Target, a putative lactose-specific phosphotransferase enzyme IIA component from Amygdalobacter: MDDLELIFCQIIAQAGTAKSNYIEAMRCAREADFAKAESLINEANPAFMKAHEAHRELLVKEADGEKIPFSLLLMHAEDQLNSAEIFKTISEETLATMCTLLAKK

Starting binder, a 73-residue minibinder: SSSRLRSLRRLRRNLQIAMLKYIIEVLRKMLKKAEKEQKKNGGNDPKIKKKIKQIKAIIAELEQNLERAKRQQ

Co-folded model of the target and the binder:
């Protein structure tokens, strides 16, 4: 029980850190600070990967026959991980779009 | 210029902050339990020591998330 809740909290913590960096990267891309935008995406990616690694641990436990009980904390962890994945994609696309548009001198 | 949009953003910020505070409190209770268990074992159980370190790291990460939520939204 404590071990499962710890995994949920790890997902939430790392997803939150990733999202903050992805959002800030998009702000930097809007200001044409592409070096900083790329740096922020690179800083977000390890936290994103840690969130996914923790989530994979839950999938392995369920595949091994462990019942993962439903809880609001689990649902929040799933929600925050999905949100982080969306912001990752959007921040990468935003940076690429801004780079393409501003390369048209 | 849109006070309605600012009000919705403030509501979302407040809900995010409340959830982060709740999760931190869950972890603080878990930490207190683990520290009590460590005292029973004389502070030498490496599994409990590792768990305490992990809980503290997650709390620190969430506290950073909480501070960012208070400032940015």
């Amino acid at each position: 029980m404590d071990d499962l809740e710890l995994i949920f909290c790890q997902i939430i913590a790392q997803a939150g850190t990733a999202k903050s960096n992805y959002i800030e990267a998009m702000r930097c891309a809007r200001e044409a600070d592409f070096a900083k935008a790329e740096s922020l995406i690179n800083e977000a990616n390890p936290a994103f990967m840690k969130a996914h690694e923790a989530h994979r641990e839950l999938l392995v436990k369920e595949a091994d026959g462990e019942k993962i009980p439903f809880s609001l904390l689990l649902m929040h962890a799933e929600d925050q991980l999905n949100s982080a994945e969306i912001f990752k994609t959007i921040s990468e696309e935003t940076l690429a779009t801004m780079c393409t548009l501003l390369a048209k001198k | 210029s849109s006070s309605r949009l600012r009000s919705l953003r403030r509501l979302r910020r407040n809900l995010q902050i409340a959830m982060l505070k709740y999760i931190i409190e869950v972890l603080r209770k878990m930490l207190k339990k683990a520290e009590k268990e460590q005292k029973k074992n004389g502070g030498n159980d490496p599994k409990i020591k590792k768990k305490i370190k992990q809980i503290k790291a997650i709390i620190a990460e969430l506290e950073q998330n909480l501070e960012r939520a208070k400032r940015q939204q």

The site is a helical surface running from the target's Asp2 to Asn21, joined by Leu72, Leu73 and His76. Two binder helices lie against it. The first brings Met19, Ile23, Leu27, Met30 and Lys33, and the second brings Lys51, Gln54, Ile55, Ile58, Glu61, Leu62, Asn65 and Arg68. Every structure and binding outcome here is computed, and nothing has been measured. Mutations are always in the binder, and each candidate is made from and compared with the baseline, the best design so far.

Candidate 1 changes Leu27 to Pro, Ile55 to Phe and Leu62 to Ile. Modeling suggests that this greatly loosens binding, and no reliable complex emerges. The original residues rest on the target's Cys9, Leu6 and Ala13, respectively. Proline cannot donate a backbone hydrogen bond and may disrupt the first helix, although either change in the second helix could also contribute. The starting design remains the baseline.

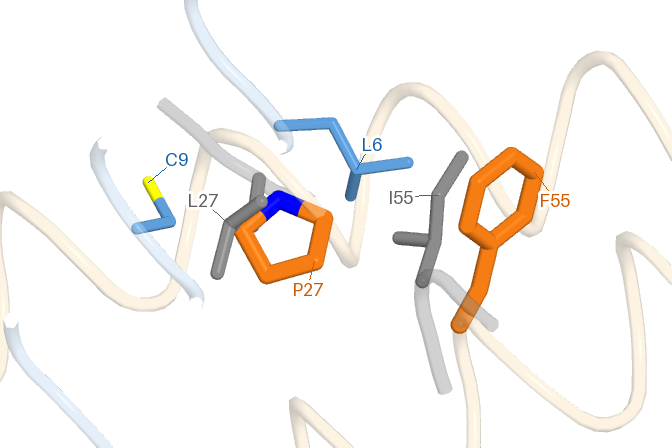
Ile55 to Phe and Leu27 to Pro near the target's Leu6 and Cys9, with old side chains gray, new ones orange and target residues blue. These views use one predicted model apiece and draw its polar contacts as dashes; the discussion ignores those that don't recur across predictions.

Candidate 2, Leu27 to Ile, Glu61 to Ala and Arg68 to Gln, shows a predicted loss in affinity. Ile27 still meets the target's Cys9. On the second helix, Glu61 covers the target's Ala13 and hydrogen-bonds to Thr17, whereas Ala61 only grazes Ala13. Gln68 bonds to the target's Ser20 in place of Thr17. The binder's Lys51 also loses its salt bridge, and Asn65 its bond to the Thr17 backbone. Thinner coverage around Ala13 and Thr17 is one possible cause, and the mutations are dropped.

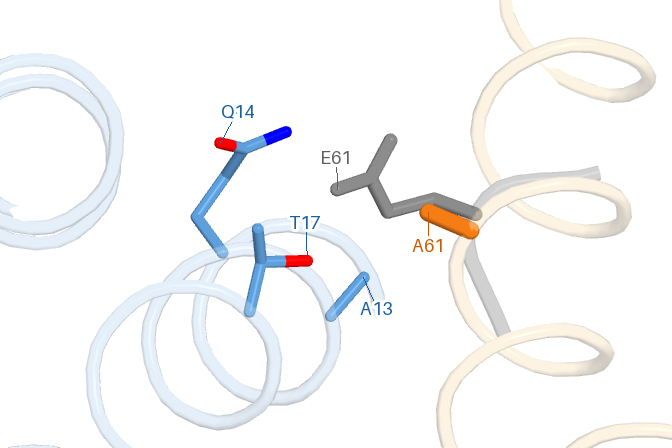
Glu61 to Ala beside the target's Ala13, Gln14 and Thr17.

Candidate 3 alters the binder by Lys33 to Arg, Lys51 to Arg and Ile55 to Glu. Its modeled grip on the target is loosened. Both lysines form salt bridges with the target's Asp2, and neither arginine does so here. Glu55 still lies on the target's Leu6, but puts a carboxylate against a hydrocarbon side chain near an acidic patch. That mismatch may cost binding and disturb the nearby bridges. None of this is kept.

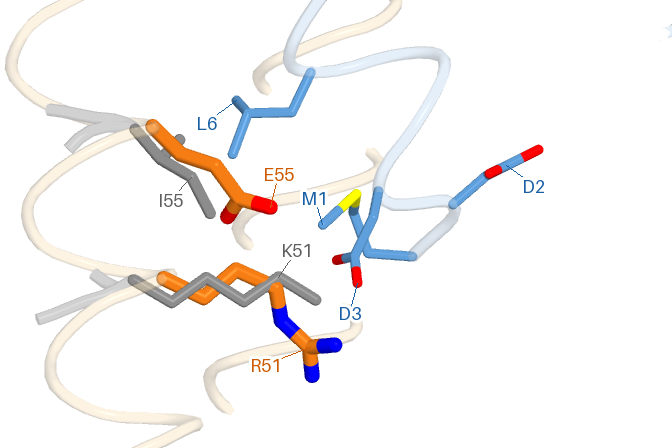
Lys51 to Arg and Ile55 to Glu, with the target's Met1, Asp2, Asp3 and Leu6.

In candidate 4, the predicted consequence of Leu20 to Tyr is roughly preserved binding. Leu20, on the first helix, has no stable partner, and the longer tyrosine just brushes the target's Ile12 and Gly16. Meanwhile the binder's Met30 leaves Asp2, and Asn65 loses its bond to the Thr17 backbone. The ring seems to bury too little surface to pay off, and the baseline stands.

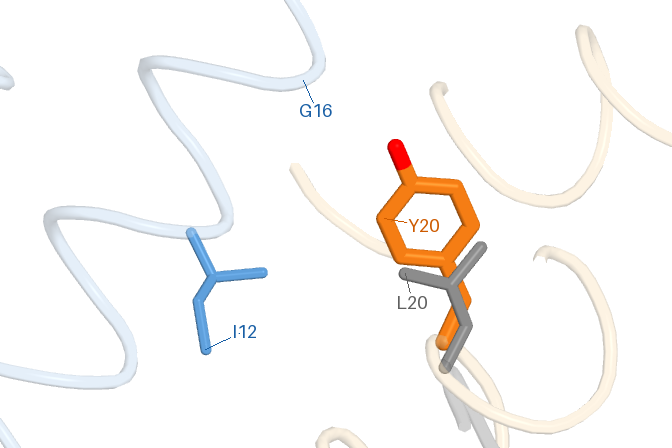
Leu20 to Tyr near the target's Ile12 and Gly16.

Candidate 5 takes Ile58 to Thr, and the computed effect is to strengthen binding. Ile58, on the second helix, touches the target's Leu6, Cys9 and Gln10. Threonine keeps Cys9 and Gln10 and lets go of Leu6. The binder's Glu61 now packs against Thr17, while Gln54 eases off Leu6 and Lys51 loses its bridge to Asp2. A smaller, partly polar side chain may suit the spot beside Gln10 and let the helix settle differently, though the contacts alone do not establish this. Thr58 enters the baseline.

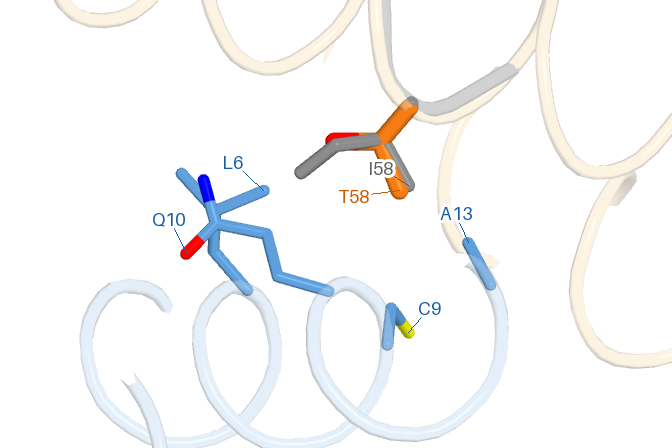
Ile58 to Thr among the target's Leu6, Cys9, Gln10 and Ala13.

Candidate 6, Met19 to Trp, is expected to yield a binder about equivalent to the baseline. Met19, on the first helix, lies against the target's His76, and the broad indole ring reaches Leu72 as well. There is evidently room for an aromatic group, but the added contact brings no clear benefit by itself. The baseline keeps Met19.

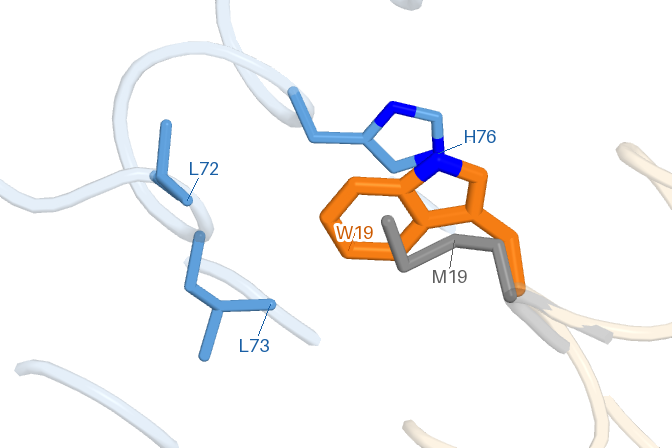
Met19 to Trp, with the target's Leu72, Leu73 and His76.

Candidate 7 combines Ile23 to Arg, Lys33 to Ser and Asn65 to Arg. The model indicates much looser binding and cannot place the binder with confidence. In the baseline, Ile23 sits among the target's Cys9, Ile12 and Leu73, Lys33 pairs with Asp2, and Asn65 fits against Gly16 while bonding to Ala13 and Thr17. Long, charged arginines plausibly suit neither the nonpolar patch nor the close polar fit, and serine cannot form a salt bridge. The effects cannot be separated, and all are discarded.

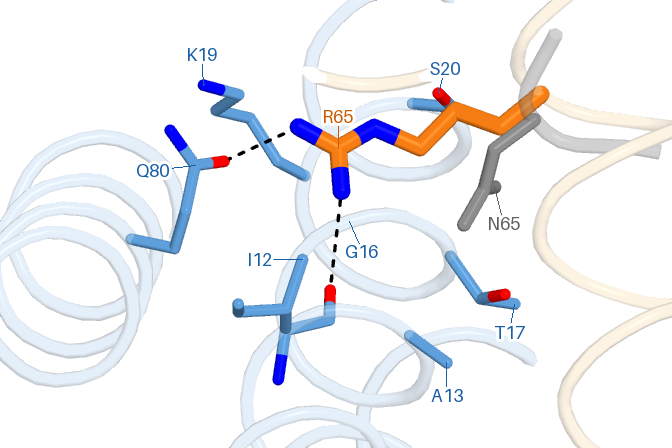
Asn65 to Arg near the target's Ile12, Ala13, Gly16, Thr17 and Ser20.

Candidate 8, Gln54 to Tyr and Glu61 to Ala, comes out with a large loss in predicted affinity. Both lie on the second helix. Gln54 only skims the target's Leu6 and Gln10, and tyrosine presses onto Gln10. Ala61 gives up the hydrogen bond to the target's Thr17 and hardly reaches either Thr17 or Ala13. Ala61 also features in candidate 2, so a methyl group may be too little here, but the bulky tyrosine could share the blame. Neither is retained.

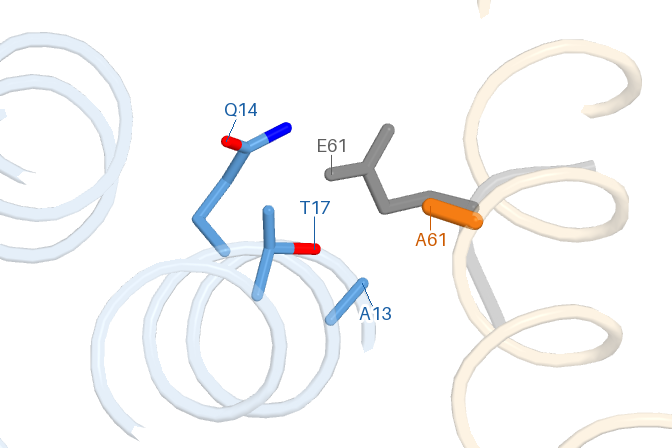
Glu61 to Ala, shown with the target's Ala13, Gln14 and Thr17.

Candidate 9 introduces Ile23 to Leu and Lys33 to Arg, both on the first helix. The computed grip stays about as it was. Leu23 holds the target's Cys9 and Ile12 but loses Leu73, and Arg33 preserves the bridge to Asp2. The binder's Lys51 regains Asp2, and Glu61 touches Gln14. Arginine can therefore make this bridge, which suggests that its loss in candidate 3 depends on the accompanying mutations. The baseline is unchanged.

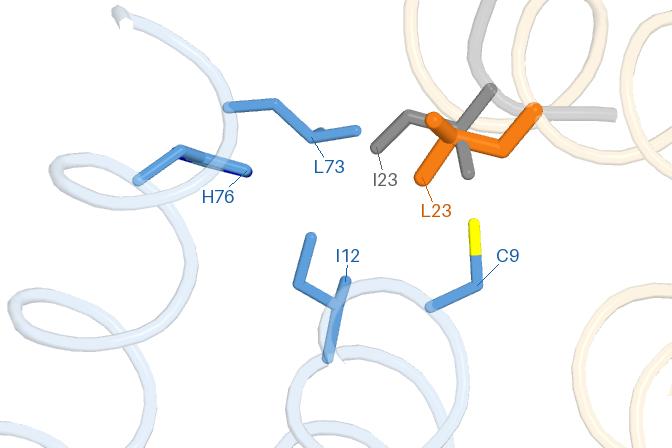
Ile23 to Leu among the target's Cys9, Ile12, Leu73 and His76.

For candidate 10, Glu61 to Met and Arg68 to Lys, the modeled result is essentially preserved binding. Methionine cannot replace glutamate's hydrogen bond to the target's Thr17, but it spreads over Ala13, Gln14 and Thr17. Lys68, like the arginine in this baseline, makes only glancing contact near Ser20. Although Asn65 also loses its bond to the Thr17 backbone, nonpolar coverage at position 61 appears able to stand in for the polar interaction. The pair is not adopted.

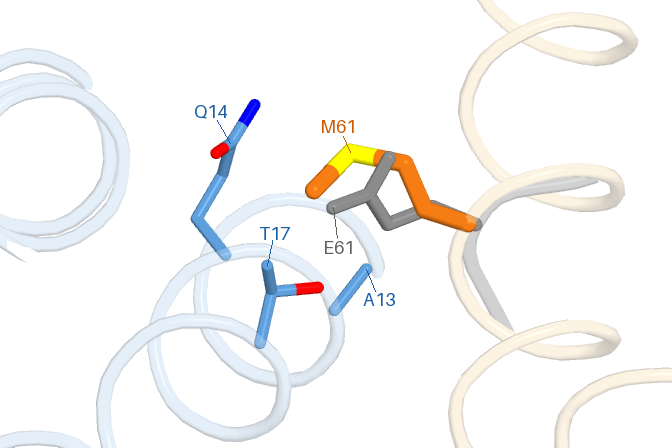
Glu61 to Met against the target's Ala13, Gln14 and Thr17.

Candidate 11 takes Ile55 to Leu and Thr58 to Trp. The predicted effect is to weaken binding sharply, leaving no dependable binding pose. These residues sit a turn apart on the second helix, with Ile55 on the target's Leu6 and Thr58 on Cys9 and Gln10. Since shrinking position 58 helps in candidate 5, crowding by tryptophan is the likelier explanation, though Leu55 is not tested alone. Ile55 and Thr58 stay.

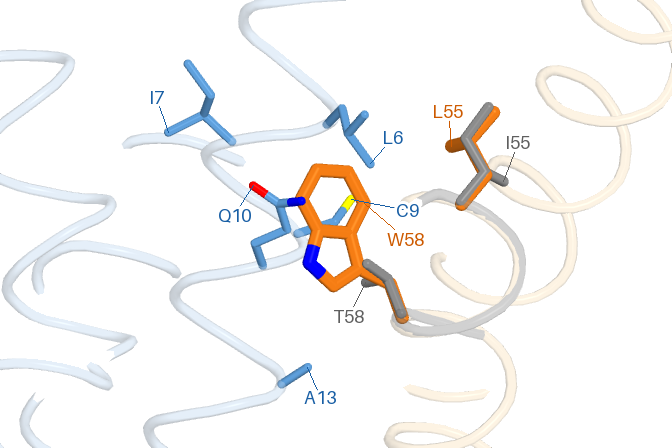
Thr58 to Trp and Ile55 to Leu, laid onto the earlier design's pose, with the target's Leu6, Ile7, Cys9, Gln10 and Ala13.

Candidate 12, Lys51 to Arg and Asn65 to Leu, yields a far looser binder in the prediction. Arg51 keeps the salt bridge that Lys51 now makes with the target's Asp3. Leu65 rests on the target's Gly16 and Thr17 but lacks the amide with which asparagine bonds to the Ala13 and Thr17 backbone and to the Thr17 side chain. The binder's Glu61 also shifts from Ala13 and Thr17 toward Gln14, and Met30 leaves Asp2. This points to Asn65 as a polar anchor that similar bulk cannot replace. Both mutations are dropped.

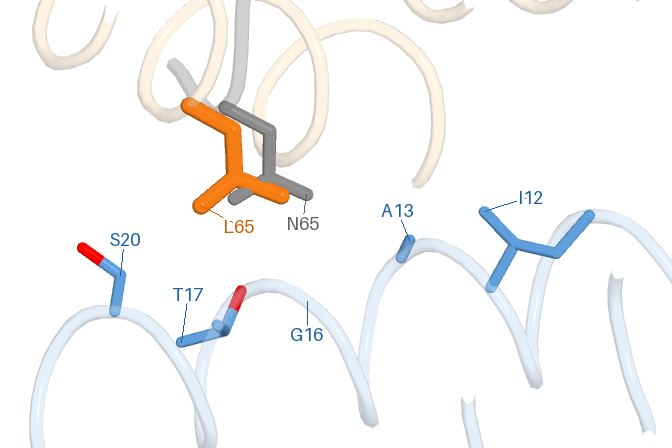
Asn65 to Leu, with the target's Ile12, Ala13, Gly16, Thr17 and Ser20.

Candidate 13 carries Met19 to Asn and Glu61 to His, and the modeled complex suggests looser binding. His61 is well engaged, packing against the target's Ala13 and Gln14 and bonding to Thr17 and the Ala13 backbone. The short, polar Asn19, however, scarcely reaches His76. The binder's Ile23 loses Leu73, and Asn65 loses Gly16 and the Thr17 backbone, while Lys51 gains Asp2. Poorer coverage of His76 or displacement of Asn65 could outweigh the histidine's bonds. The baseline holds.

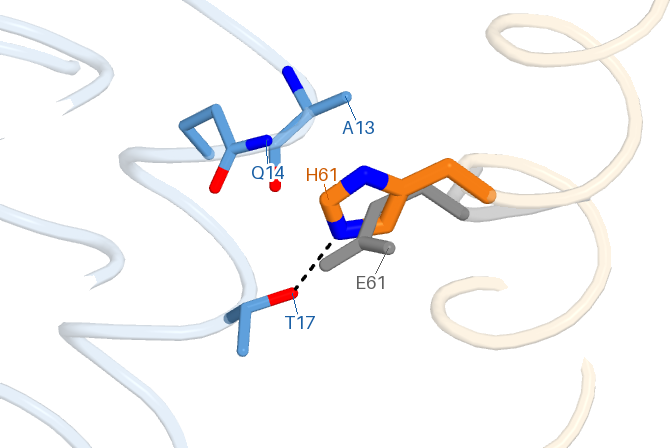
Glu61 to His beside the target's Ala13, Gln14 and Thr17.

Candidate 14, Met19 to Trp and Ile23 to Val, registers a gain in computed affinity. Trp19 again extends from the target's His76 to Leu72. One turn along, Val23 keeps Cys9 and Ile12 and releases Leu73. The binder's Leu62 now reaches Ile12, while Asn65 loses its bond to the Thr17 backbone. Trp19 alone is neutral, so valine matters, either by itself or perhaps by making room for the ring to seat better. Both join the baseline.

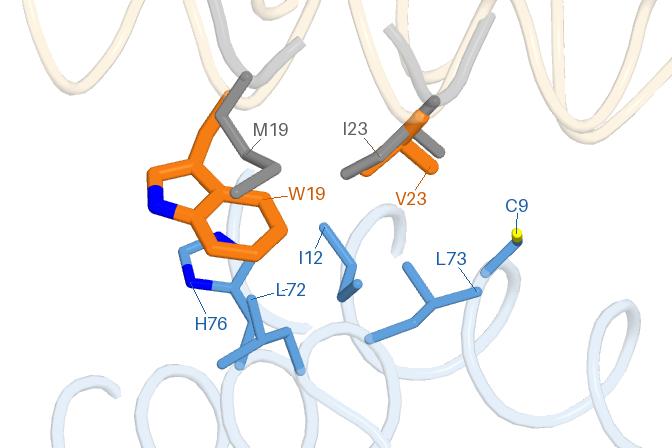
Ile23 to Val and Met19 to Trp against the target's Cys9, Ile12, Leu72, Leu73 and His76.

Candidate 15 alters the binder by Leu20 to Tyr, Lys29 to Arg and Glu61 to Val. Its predicted grip tightens. Tyr20 again just skims the target's Ile12 and Gly16, and position 29 has no lasting target contact before or after. Val61 keeps Ala13 and gives up Thr17, while the binder's Arg68 now lies on Ser20 and bonds to Asn21. A compact, branched side chain may cover Ala13 well and let the second helix settle, but no mutation is isolated in this background. All three are carried forward.

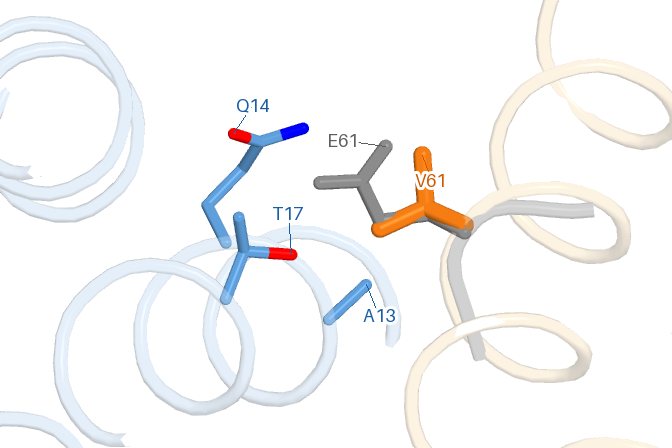
Glu61 to Val near the target's Ala13, Gln14 and Thr17.

In candidate 16, the expected consequence of Glu67 to Ala is that binding is preserved. Neither side chain at this second-helix position has a steady hold on the target, and both are comfortable in a helix, so there is probably little to gain or lose. Glu67 stays.

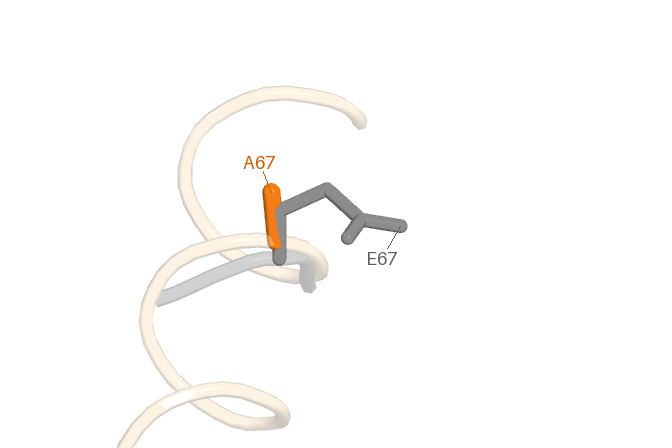
Glu67 to Ala, with no target residue close enough to be drawn.

Candidate 17 brings Val23 to Ala, Arg68 to Gln and Gln72 to Thr, which together leave modeled binding about where it is. Ala23 loses the target's Ile12 and barely meets Cys9. Gln68 gives up Asn21 and only brushes Ser20, while Thr72 newly grazes the target's Arg27. The binder's Trp19 and Tyr22 now reach Leu73, and Val26 reaches Glu5, so neighbors on the first helix may make up for the lost contacts. The baseline is retained.

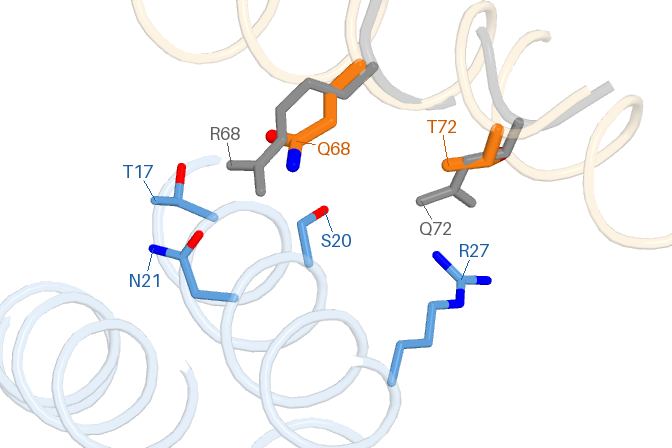
Arg68 to Gln and Gln72 to Thr near the target's Thr17, Ser20, Asn21 and Arg27.

Candidate 18, Gln16 to Arg and Glu67 to Ala, yields a binder predicted to match the baseline. Neither position, one on each helix, engages the target consistently before or after. The mutations make the binder more positive, but charge without a partner seems to add nothing here. They are left out.

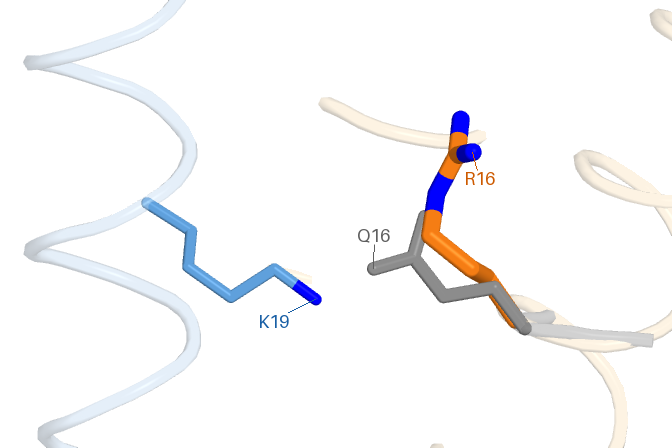
Gln16 to Arg, with the target's Lys19.

Candidate 19 combines Gln16 to Arg, Met30 to Leu and Gln54 to Lys, and the model suggests no real change in binding. Arg16 still has no partner. Leu30 keeps methionine's contacts with the target's Glu5 and Leu6 and adds Asp2, while Lys54 firms up glutamine's light touch on Leu6 and Gln10. The binder's Val26 also meets Glu5 and Cys9. The contacts do not explain why this extra packing brings no gain, and the baseline stays.

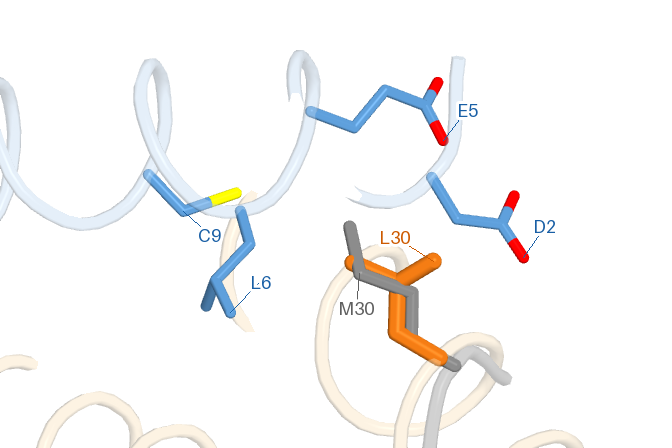
Met30 to Leu beside the target's Asp2, Glu5, Leu6 and Cys9.

The best design overall is candidate 15, which differs from the start by Met19 to Trp, Leu20 to Tyr, Ile23 to Val, Lys29 to Arg, Ile58 to Thr and Glu61 to Val. It is predicted to bind far better than the starting design, with a confidently modeled interface.

Final binder: SSSRLRSLRRLRRNLQIAWYKYVIEVLRRMLKKAEKEQKKNGGNDPKIKKKIKQIKATIAVLEQNLERAKRQQ

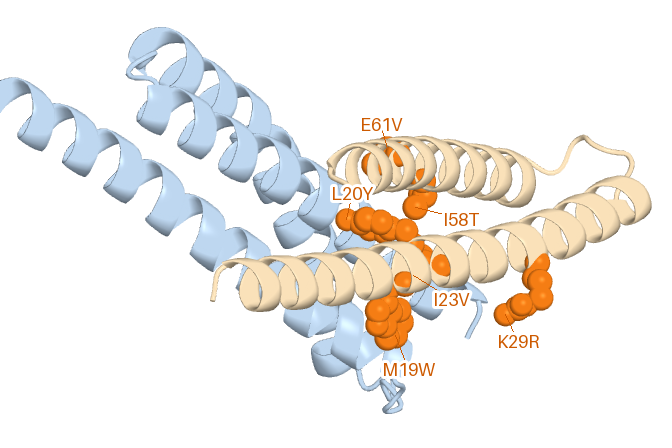
The whole final complex, with the target pale blue, the binder pale orange and side chains that differ from the start as orange spheres.

The predictions favor a close-fitting, mostly nonpolar binder face with modest side chains at its center. The binder's Val23 and Leu27 cover the target's Cys9, with Val23 also on Ile12. Met30 and Ile55 cover Leu6, and Val61 and Leu62 cover Ala13. Small Thr58 against Cys9 and Gln10 is the one improvement traced to a single mutation. There is room for bulk at position 19, where tryptophan spans the target's Leu72 and His76 and is favored in company with Val23.

Polar contacts flank this face. The predictions favor keeping the amide of the binder's Asn65 for the target's Ala13 backbone and Thr17, and positive side chains at 33 and 51 for Asp2 and Asp3. Arg68 adds Ser20 and Asn21 but appears replaceable, and position 61 does not need a hydrogen bond. The substitutions tried at 16 and 67 make little difference.

The changes to avoid are all inferred from candidates with several mutations. They are proline at 27, charge at 23 or 55, large aromatics at 54 or 58, a short polar residue at 19, alanine at 61, and leucine or arginine in place of Asn65.